Designing a helical minibinder for an Archease domain-containing protein

The target, an Archease domain-containing protein from Planctomycetota, presents a site where acidic side chains and an arginine lie among aromatic and aliphatic ones. Burying nonpolar surface is usually favorable, but burying a charge without a partner is costly, so a binder has to cover the one while accommodating the other. All structures here, and the effects inferred for each sequence change, are computed rather than measured.

Target sequence: MYELFEHTADLGLRVRAADLDTLFAEAAACLFAAVVEDIGTVEPRTQVTVELAGTDREFLLFDWLRDLLLKSDEDHMVFGRFEVRVRDDGLTGTAWGEPFDPARHMLAHEVKAITYHELKVVRDGDGWLAEVIVDI

Starting binder, 65 residues: SREEQRAALIQQLRRLSDRLREIAEEMEEAATNPSYTERMREAIRQDYGMILARFERTAKKLAAL

Here is the predicted structure of the unmutated complex.
């Protein structure tokens, strides 16, 4: 016997920051806090860099998070520290982390994809708000 | 108002059209740049599909006004 059923497996990331550089860095930290139960267990042993082009802040945020997720999956890495410079024409980002170690890193969720659903990057008072839905 | 809704939908279609163009440019870059893996190429194709679906949905909303 088998059946199909409707399933919603989403997780929302919400971040607030004073500027876009911090907002994007915190969004990445939020993403990996969903992957690893305690992001503080991730040591900054190896760095990767991301260079992206684009003028739309929401699509830049999507691309930033998607690229990190792909690098994490491809290289079996987890990341725990991030720095980003957001420009009018793109961004430069750096992530620090290490190979996933099941003895030290406790998995929380498997994040399968970043989505465009309710994706936003907006002014929020004197700062910024970002929201991203991910598939888990 | 209906006019405000129409203008917003048209602006969204323009934004999604620009995004489709951007992803197509990334597909072209990925075809010749050895730094792109097959997994990255697949993700870019999936992004195109997701944006295309959003474009089609938005166009249907506009046509229904």
């Amino acid at each position: 016997m088998y059946e199909l059923f409707e399933h919603t497996a989403d997780l929302g990331l919400r971040v607030r920051a004073a500027d876009l550089d911090t907002l994007f860095a915190e969004a990445a930290a939020c993403l990996f806090a969903a992957v690893v139960e305690d992001i503080g267990t991730v040591e900054p042993r190896t760095q990767v860099t991301v260079e992206l082009a684009g003028t739309d802040r929401e699509f830049l945020l999507f691309d930033w998070l998607r690229d990190l997720l792909l690098k994490s999956d491809e290289d079996h890495m987890v990341f725990g520290r991030f720095e980003v410079r957001v420009r009018d024409d793109g961004l430069t980002g750096t992530a620090w982390g290490e190979p996933f170690d099941p003895a030290r890193h406790m998995l929380a969720h498997e994040v399968k994809a970043i989505t465009y659903h309710e994706l936003k990057v907006v002014r929020d008072g004197d700062g910024w708000l970002a929201e991203v839905i991910v598939d888990i | 108002s209906r006019e405000e809704q129409r203008a917003a939908l048209i602006q969204q279609l323009r934004r999604l059209s620009d995004r489709l163009r951007e992803i197509a440019e990334e597909m072209e870059e990925a075809a010749t740049n050895p730094s792109y893996t097959e997994r990255m190429r697949e993700a870019i194709r999936q992004d195109y599909g997701m944006i295309l679906a959003r474009f089609e949905r938005t166009a249907k909303k506009l046509a229904a006004l």

On the binder's first helix, Arg15 forms salt bridges with the target's Asp56 and Glu58, Arg19 with Asp63, and Glu26 with Arg66. On its second helix, Arg39 pairs with the target's Asp73, Ala43 rests on Leu70, and Asp47 pairs with Arg66. Binder residues Met50, Ile51 and Arg54 gather around the target's Tyr116. Every substitution below is in the binder, and each variant is made from and compared with the running best, initially the starting design.

Variant 1. What happens with Arg19 to Ile and Arg39 to His? Result: predicted binding is greatly reduced, and no reliable complex emerges. Arg19 normally lies against the target's Phe59, pairs with Asp63 and hydrogen bonds to Tyr116, and isoleucine could supply only the packing. Histidine, short and mostly neutral, is also a poor replacement in the salt bridge to Asp73, so either change could be responsible.

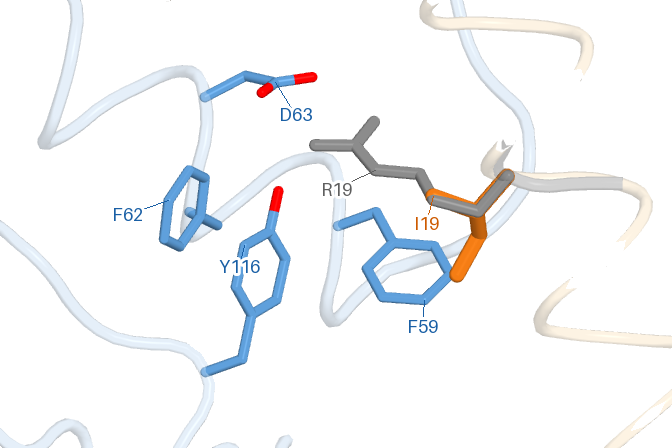
Arg19 to Ile on the earlier pose, near Phe59, Asp63 and Tyr116, with the old side chain gray, the new one orange and target residues blue. In every panel, a dashed line is a polar contact in that particular model; the text counts only contacts that most of the models share.

Variant 2. How do Arg19 to Phe and Ile44 to Gln fare? Result: the pair is predicted to weaken binding sharply. An aromatic ring might lie against the target's Phe59, but it offers Asp63 no countercharge. Ile44, on the second helix, has no steady target contact, though a polar replacement could disturb the binder's own packing. The new pose is too uncertain to interpret.

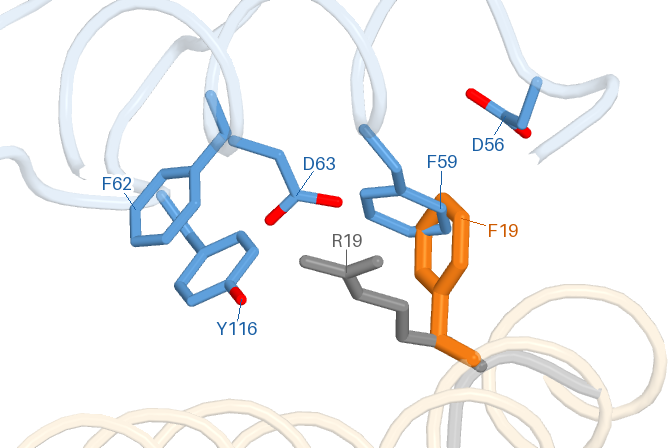
Arg19 to Phe on the earlier pose, near Phe59, Asp63 and Tyr116.

Variant 3. What follows from Arg15 to Met and Ile51 to Val? Result: this is expected to be a much weaker binder, with no dependable pose. Methionine resembles the stalk of Arg15 that lies on the target's Phe59, but cannot form its salt bridges to Asp56 and Glu58. Valine trims one carbon from a contact with Tyr116. Chemically, losing the charge looks the more serious change.

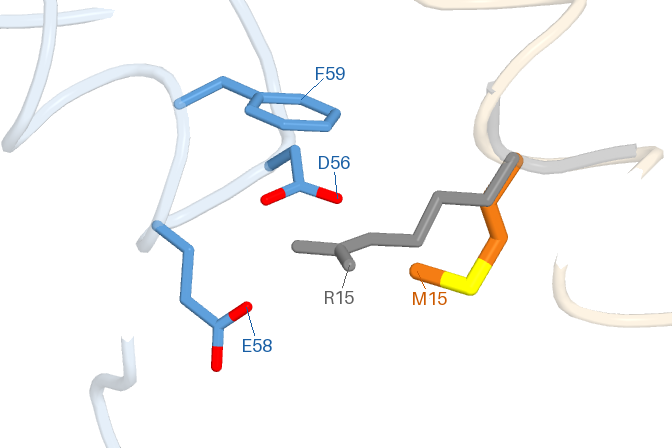
Arg15 to Met on the earlier pose, near Asp56, Glu58 and Phe59.

Variant 4. What do Gln5 to Glu and Arg39 to Met do? Result: predicted binding is improved, and this becomes the running best. Position 39, early in the second helix, trades its salt bridge to the target's Asp73 for packing against Leu70, Asp73 and Glu74. A flexible nonpolar chain can cover leucine and the carbon portions of acidic side chains. That is the likelier source of the gain, since position 5 makes no steady contact before or after.

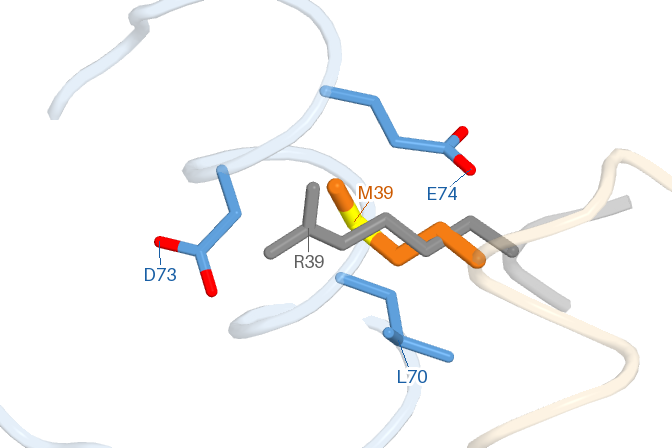
Arg39 to Met, with Leu70, Asp73 and Glu74.

Variant 5. How does the binder respond to Pro34 to Gly and Asp47 to Asn? Result: predicted binding falls steeply, and the binder cannot be placed with confidence. Asp47 touches the target's Phe62 and pairs with Arg66, but also sits near the like charge of Asp63. Asparagine would remove both attraction and repulsion. Pro34 has no steady target contact, yet glycine could loosen the loop between the helices. This variant cannot separate the two effects.

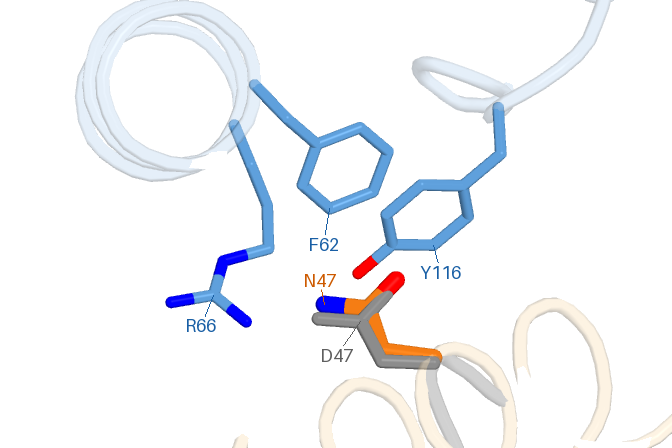
Asp47 to Asn on the earlier pose, near Phe62, Arg66 and Tyr116.

Variant 6. What comes of Gln12 to Tyr and Ile51 to Val? Result: the pair is predicted to strengthen binding and is carried forward. Val51 packs against the target's Tyr116 as isoleucine did, while position 12, on the first helix, still lacks a steady contact. The binder's Arg54 even loses a hydrogen bond to the Tyr116 backbone, so the contacts do not explain the gain. Valine is tolerated here, which points to Arg15 as the problem in variant 3.

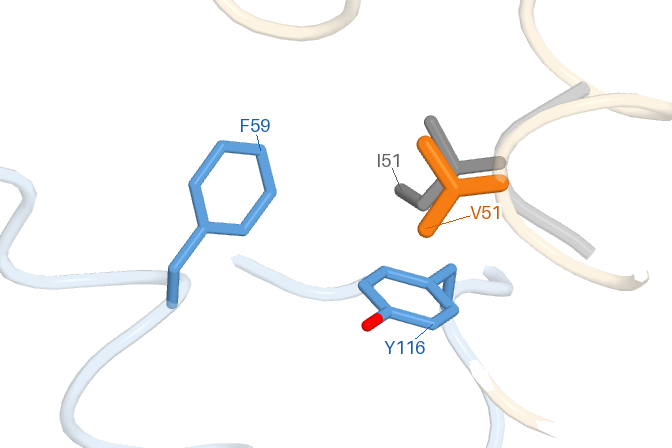
Ile51 to Val, with Phe59 and Tyr116.

Variant 7. What is the effect of Met40 to Ala and Arg54 to Pro? Result: predicted binding is greatly reduced. Position 40 only grazes the target in either form. Pro54 keeps little of arginine's packing against the target's Tyr116, and the binder's Met50 loses contact with Phe62. Proline lacks the backbone NH that a helix uses for hydrogen bonding, so it may distort this stretch, although the smaller residue at 40 could contribute.

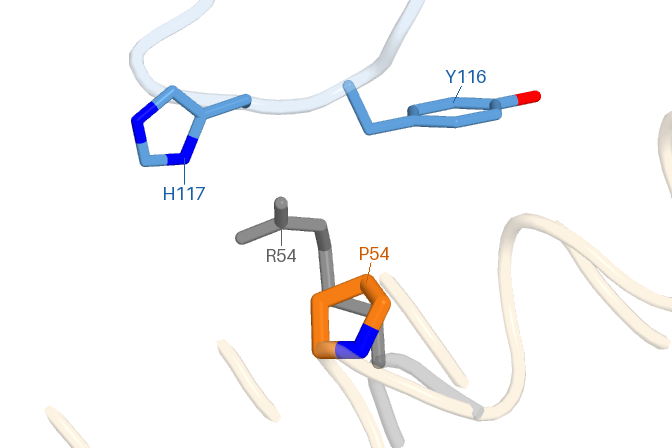
Arg54 to Pro, with Tyr116 and His117.

Variant 8. What about Leu16 to Arg with Arg19 to Lys? Result: a far weaker binder is expected, and no trustworthy pose is found. Leu16 only brushes the target's Phe59, and arginine would put a bulky charge near that ring. Lysine keeps a positive charge for Asp63, but lacks the broad guanidinium group with which Arg19 also reaches Tyr116. Both changes may hurt.

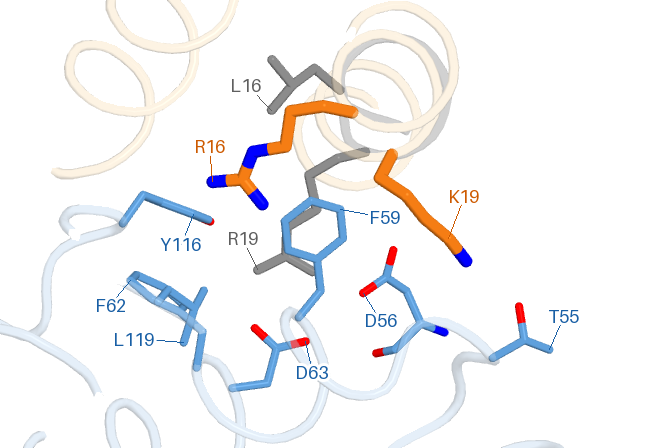
Leu16 to Arg and Arg19 to Lys on the earlier pose, near Phe59, Asp63 and Tyr116.

Variant 9. How do Asp47 to Asn and Arg54 to Val perform together? Result: predicted binding is improved, giving a new running best. Asn47 gives up the salt bridge and the Phe62 contact, but packs against the target's Arg66, hydrogen bonds to Tyr116 and no longer places a negative charge beside Asp63. Val54 keeps the packing on Tyr116. The backbone of the binder's Ala43 gains a hydrogen bond to Arg66, while Met50 leaves Phe62. Relief of repulsion is a plausible cause, though the credit is shared, and Gly34 now looks the likelier liability in variant 5.

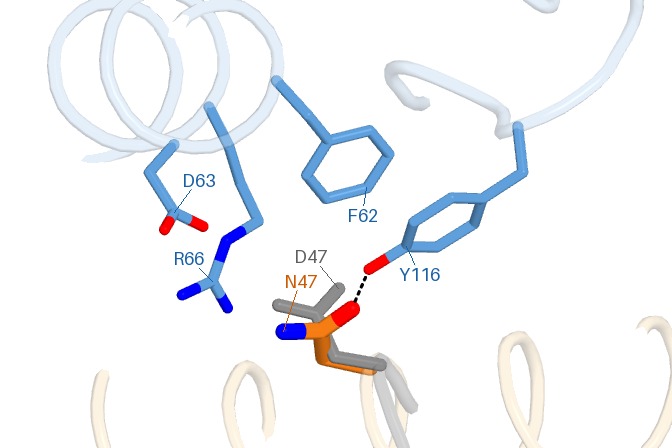
Asp47 to Asn, with Phe62, Asp63, Arg66 and Tyr116.

Variant 10. What do Ala8 to Tyr and Glu26 to Asp bring? Result: predicted binding is essentially unchanged, and neither is kept. Glu26 by now only grazes the target's Arg66, so the shorter aspartate has little to lose. Position 8, on the first helix, has no steady contact with either side chain. The binder's Tyr12 settles against Phe59, without evident benefit.

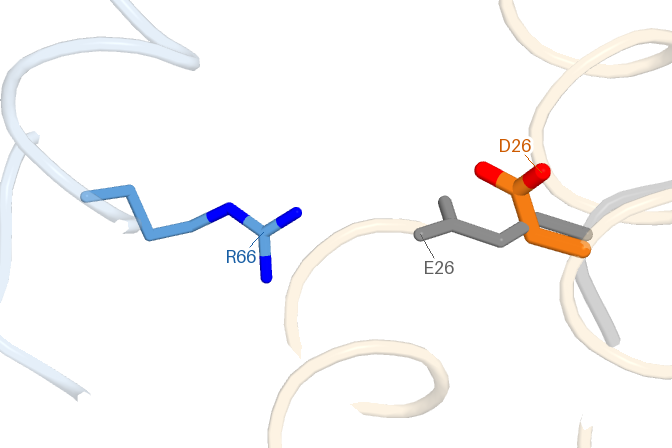
Glu26 to Asp, with Arg66.

Variant 11. What happens with Arg19 to Trp and Ala43 to Leu? Result: these substitutions are predicted to weaken binding severely, leaving the pose unresolved. Tryptophan is bulky and cannot form the salt bridge to the target's Asp63. Ala43 sits close against Leu70 with its backbone bonded to Arg66, so a larger side chain might also push the helices apart.

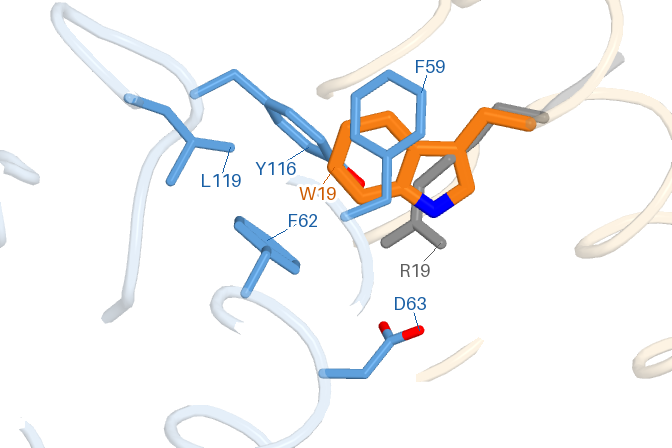
Arg19 to Trp on the earlier pose, near Phe59, Asp63 and Tyr116.

Variant 12. How do Arg21 to Glu and Glu25 to Ala compare? Result: predicted binding stays about the same, and the running best stands. Neither first-helix position has a steady target contact before or after, which probably explains why even a charge reversal passes unnoticed.

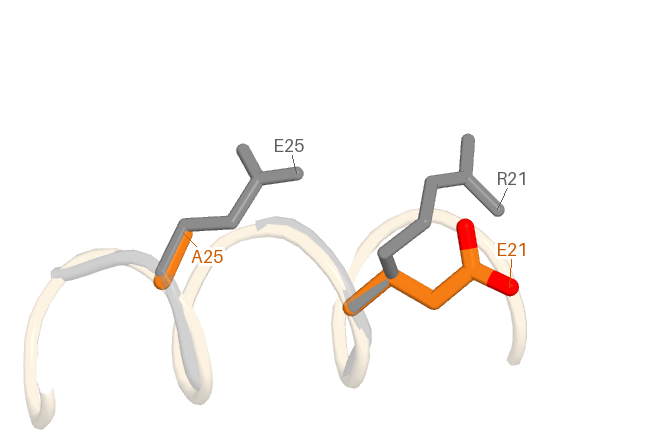
Arg21 to Glu and Glu25 to Ala, with no target residue close enough to draw.

Variant 13. And Glu25 to Ala with Ala53 to Gly? Result: predicted binding is again about level, so neither is retained. Both positions stay clear of the target. Glycine generally destabilizes a helix, but any such cost at position 53 in the second helix does not show here.

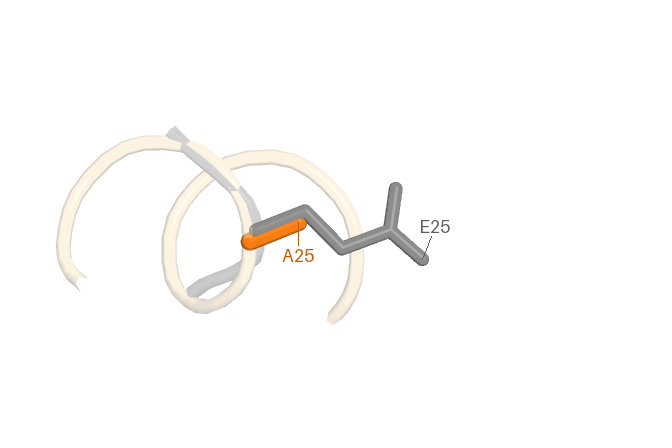
Glu25 to Ala, with no target residue close enough to draw.

Variant 14. What follows from Arg19 to Lys and Asn47 to Ser? Result: predicted binding is greatly reduced. Lys19 still lies on the target's Phe59 and pairs with Asp63, and Ser47 hydrogen bonds to Arg66, but both positions lose their hydrogen bonds to Tyr116. The binder's Ala43 also loses its hold on Arg66 and Leu70. New packing by Leu16 on Phe59 and Met50 on Phe62 does not compensate, suggesting that the precise polar network matters beyond charge alone.

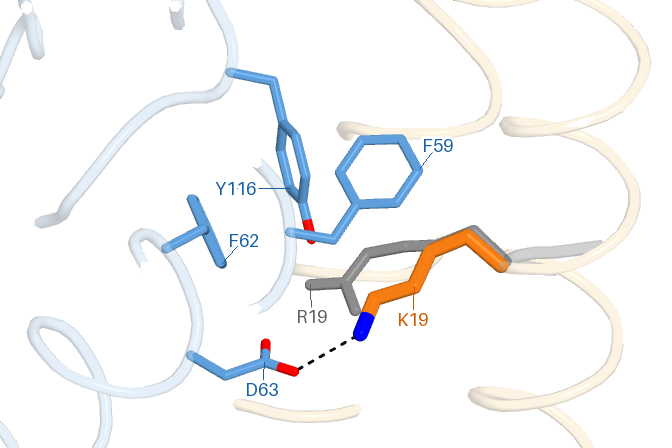
Arg19 to Lys, with Phe59, Phe62, Asp63 and Tyr116.

Variant 15. What is the effect of Glu26 to Gln and Val51 to Ser? Result: this variant is expected to be a much weaker binder. Ser51 hydrogen bonds to the target's Tyr116 in place of valine's packing. The binder's Met39 loses Asp73, although Leu16 and Met50 gain contacts with Phe59 and Phe62 respectively. Gln26 loses a marginal contact with Arg66, as Asp26 did harmlessly, so the likelier cause is the loss of nonpolar cover for the tyrosine ring.

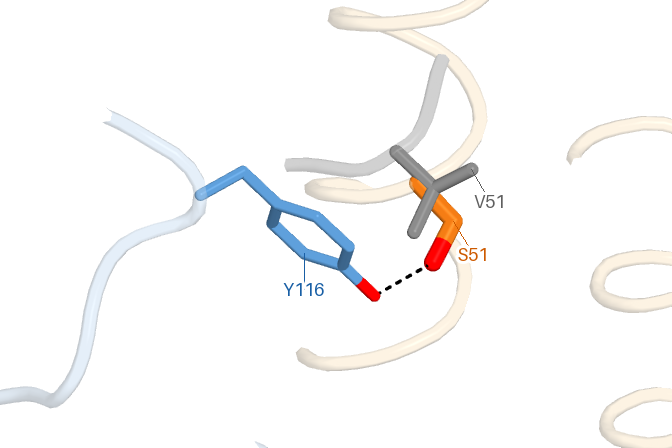
Val51 to Ser, with Tyr116.

Variant 16. How do Thr37 to Ser and Glu56 to Gly fare? Result: predicted binding is effectively unchanged, and the pair is set aside. In the binder's loop, Ser37 preserves threonine's hydrogen bond to the target's Glu74 but not its packing, suggesting that the methyl group is dispensable. Binder position 56, on the second helix, has no steady contact either way. Ala43 loses its backbone hydrogen bond to Arg66 at no clear cost.

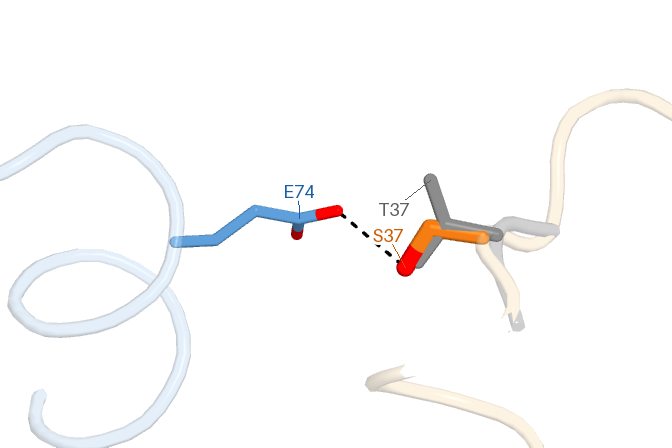
Thr37 to Ser, with Glu74.

Variant 17. What comes of Met39 to Asp and Met50 to Ile? Result: predicted binding drops sharply, and the pose shifts. Asp39 loses methionine's contacts with the target's Leu70, Asp73 and Glu74, plausibly repelled by the two acids. Ile50 keeps the packing on Tyr116 and adds His117. The binder's Ile23 now touches Tyr116, and Asn47 bonds to the backbone of Ile114 and Tyr116. However, Arg15 loses Glu58 and Phe59, and Thr37 loses its hydrogen bond to Glu74, so both ends of the interface loosen.

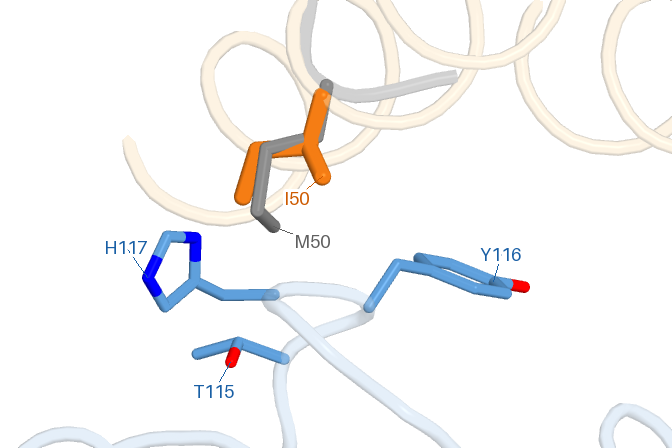
Met50 to Ile, with the old binder laid onto the new pose, near Thr115, Tyr116 and His117.

Variant 18. What do Arg19 to Tyr and Asn47 to Asp do? Result: the pair is predicted to weaken binding greatly, and no credible pose remains. Tyrosine can pack and hydrogen bond, but cannot balance the charge of the target's Asp63. Aspartate at 47, which earlier designs accommodated alongside Arg19, could then leave two acids close together without that arginine's countercharge.

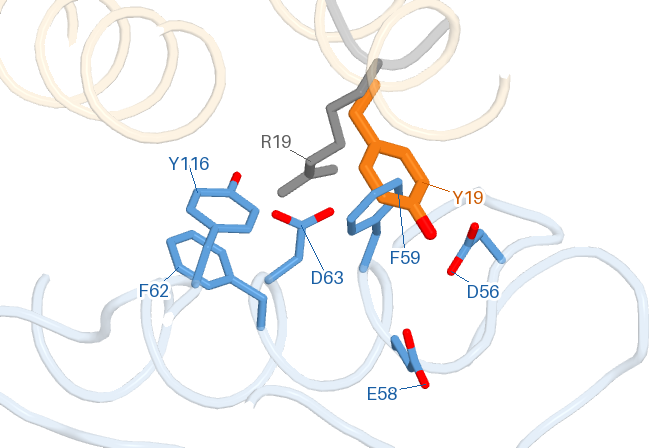
Arg19 to Tyr on the earlier pose, near Phe59, Asp63 and Tyr116.

Variant 19. How does the binder respond to Met39 to Leu and Ala43 to Arg? Result: predicted binding is reduced. Leu39 still packs against the target's Leu70 and Glu74, but not Asp73. Arg43 forms a salt bridge with Asp73 while giving up alanine's packing on Leu70 and backbone bond to Arg66, and the binder's Thr37 loses its packing on Glu74. As in variant 4, close packing seems to serve this patch better than an ion pair.

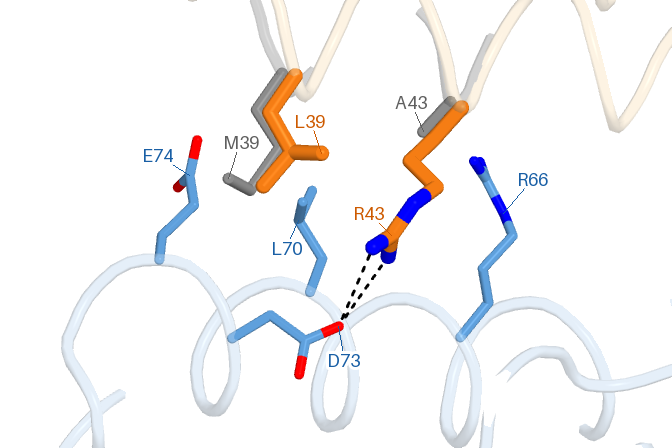
Met39 to Leu and Ala43 to Arg, with Arg66, Leu70, Asp73 and Glu74.

The overall best is variant 9, which has a confidently modelled interface and is expected to be a far stronger binder than the starting design. It carries Gln5 to Glu, Gln12 to Tyr, Arg39 to Met, Asp47 to Asn, Ile51 to Val and Arg54 to Val.

Final binder: SREEERAALIQYLRRLSDRLREIAEEMEEAATNPSYTEMMREAIRQNYGMVLAVFERTAKKLAAL

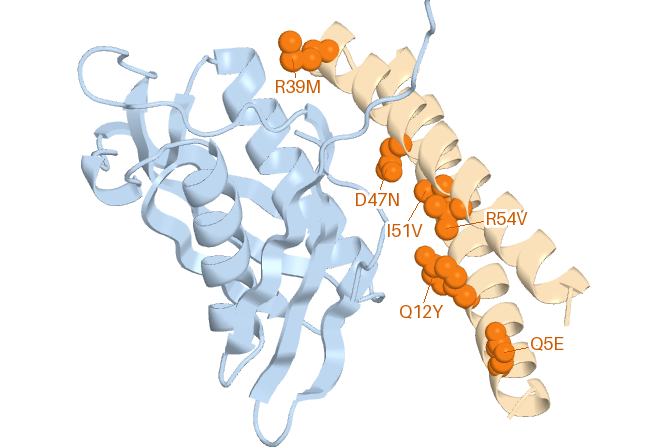
The whole final complex, with the target pale blue, the binder pale orange and side chains that differ from the start as orange spheres.

The predictions favor arginine at binder positions 15 and 19, where it can lie against the target's Phe59 while pairing with Asp56 and Glu58, or with Asp63. Every variant replacing either arginine fares far worse, even with lysine at 19, although each also carries a second substitution. Around the target's Tyr116, they favor a neutral hydrogen-bonding amide at binder position 47 and nonpolar cover from Met50, Val51 and Val54. At the target's Leu70, Asp73 and Glu74, they favor methionine at binder position 39, supported by Met40, a small residue at 43 and a hydroxyl at 37.

Binder positions 8, 21, 25, 53 and 56 appear tolerant of change. The predictions argue against an acid at 39, bulk at 43, serine at 51, proline at 54 and probably glycine in the loop at 34. Overall, they favor positive charge toward the acids around the target's Phe59, and close, uncharged packing over most of the remaining site.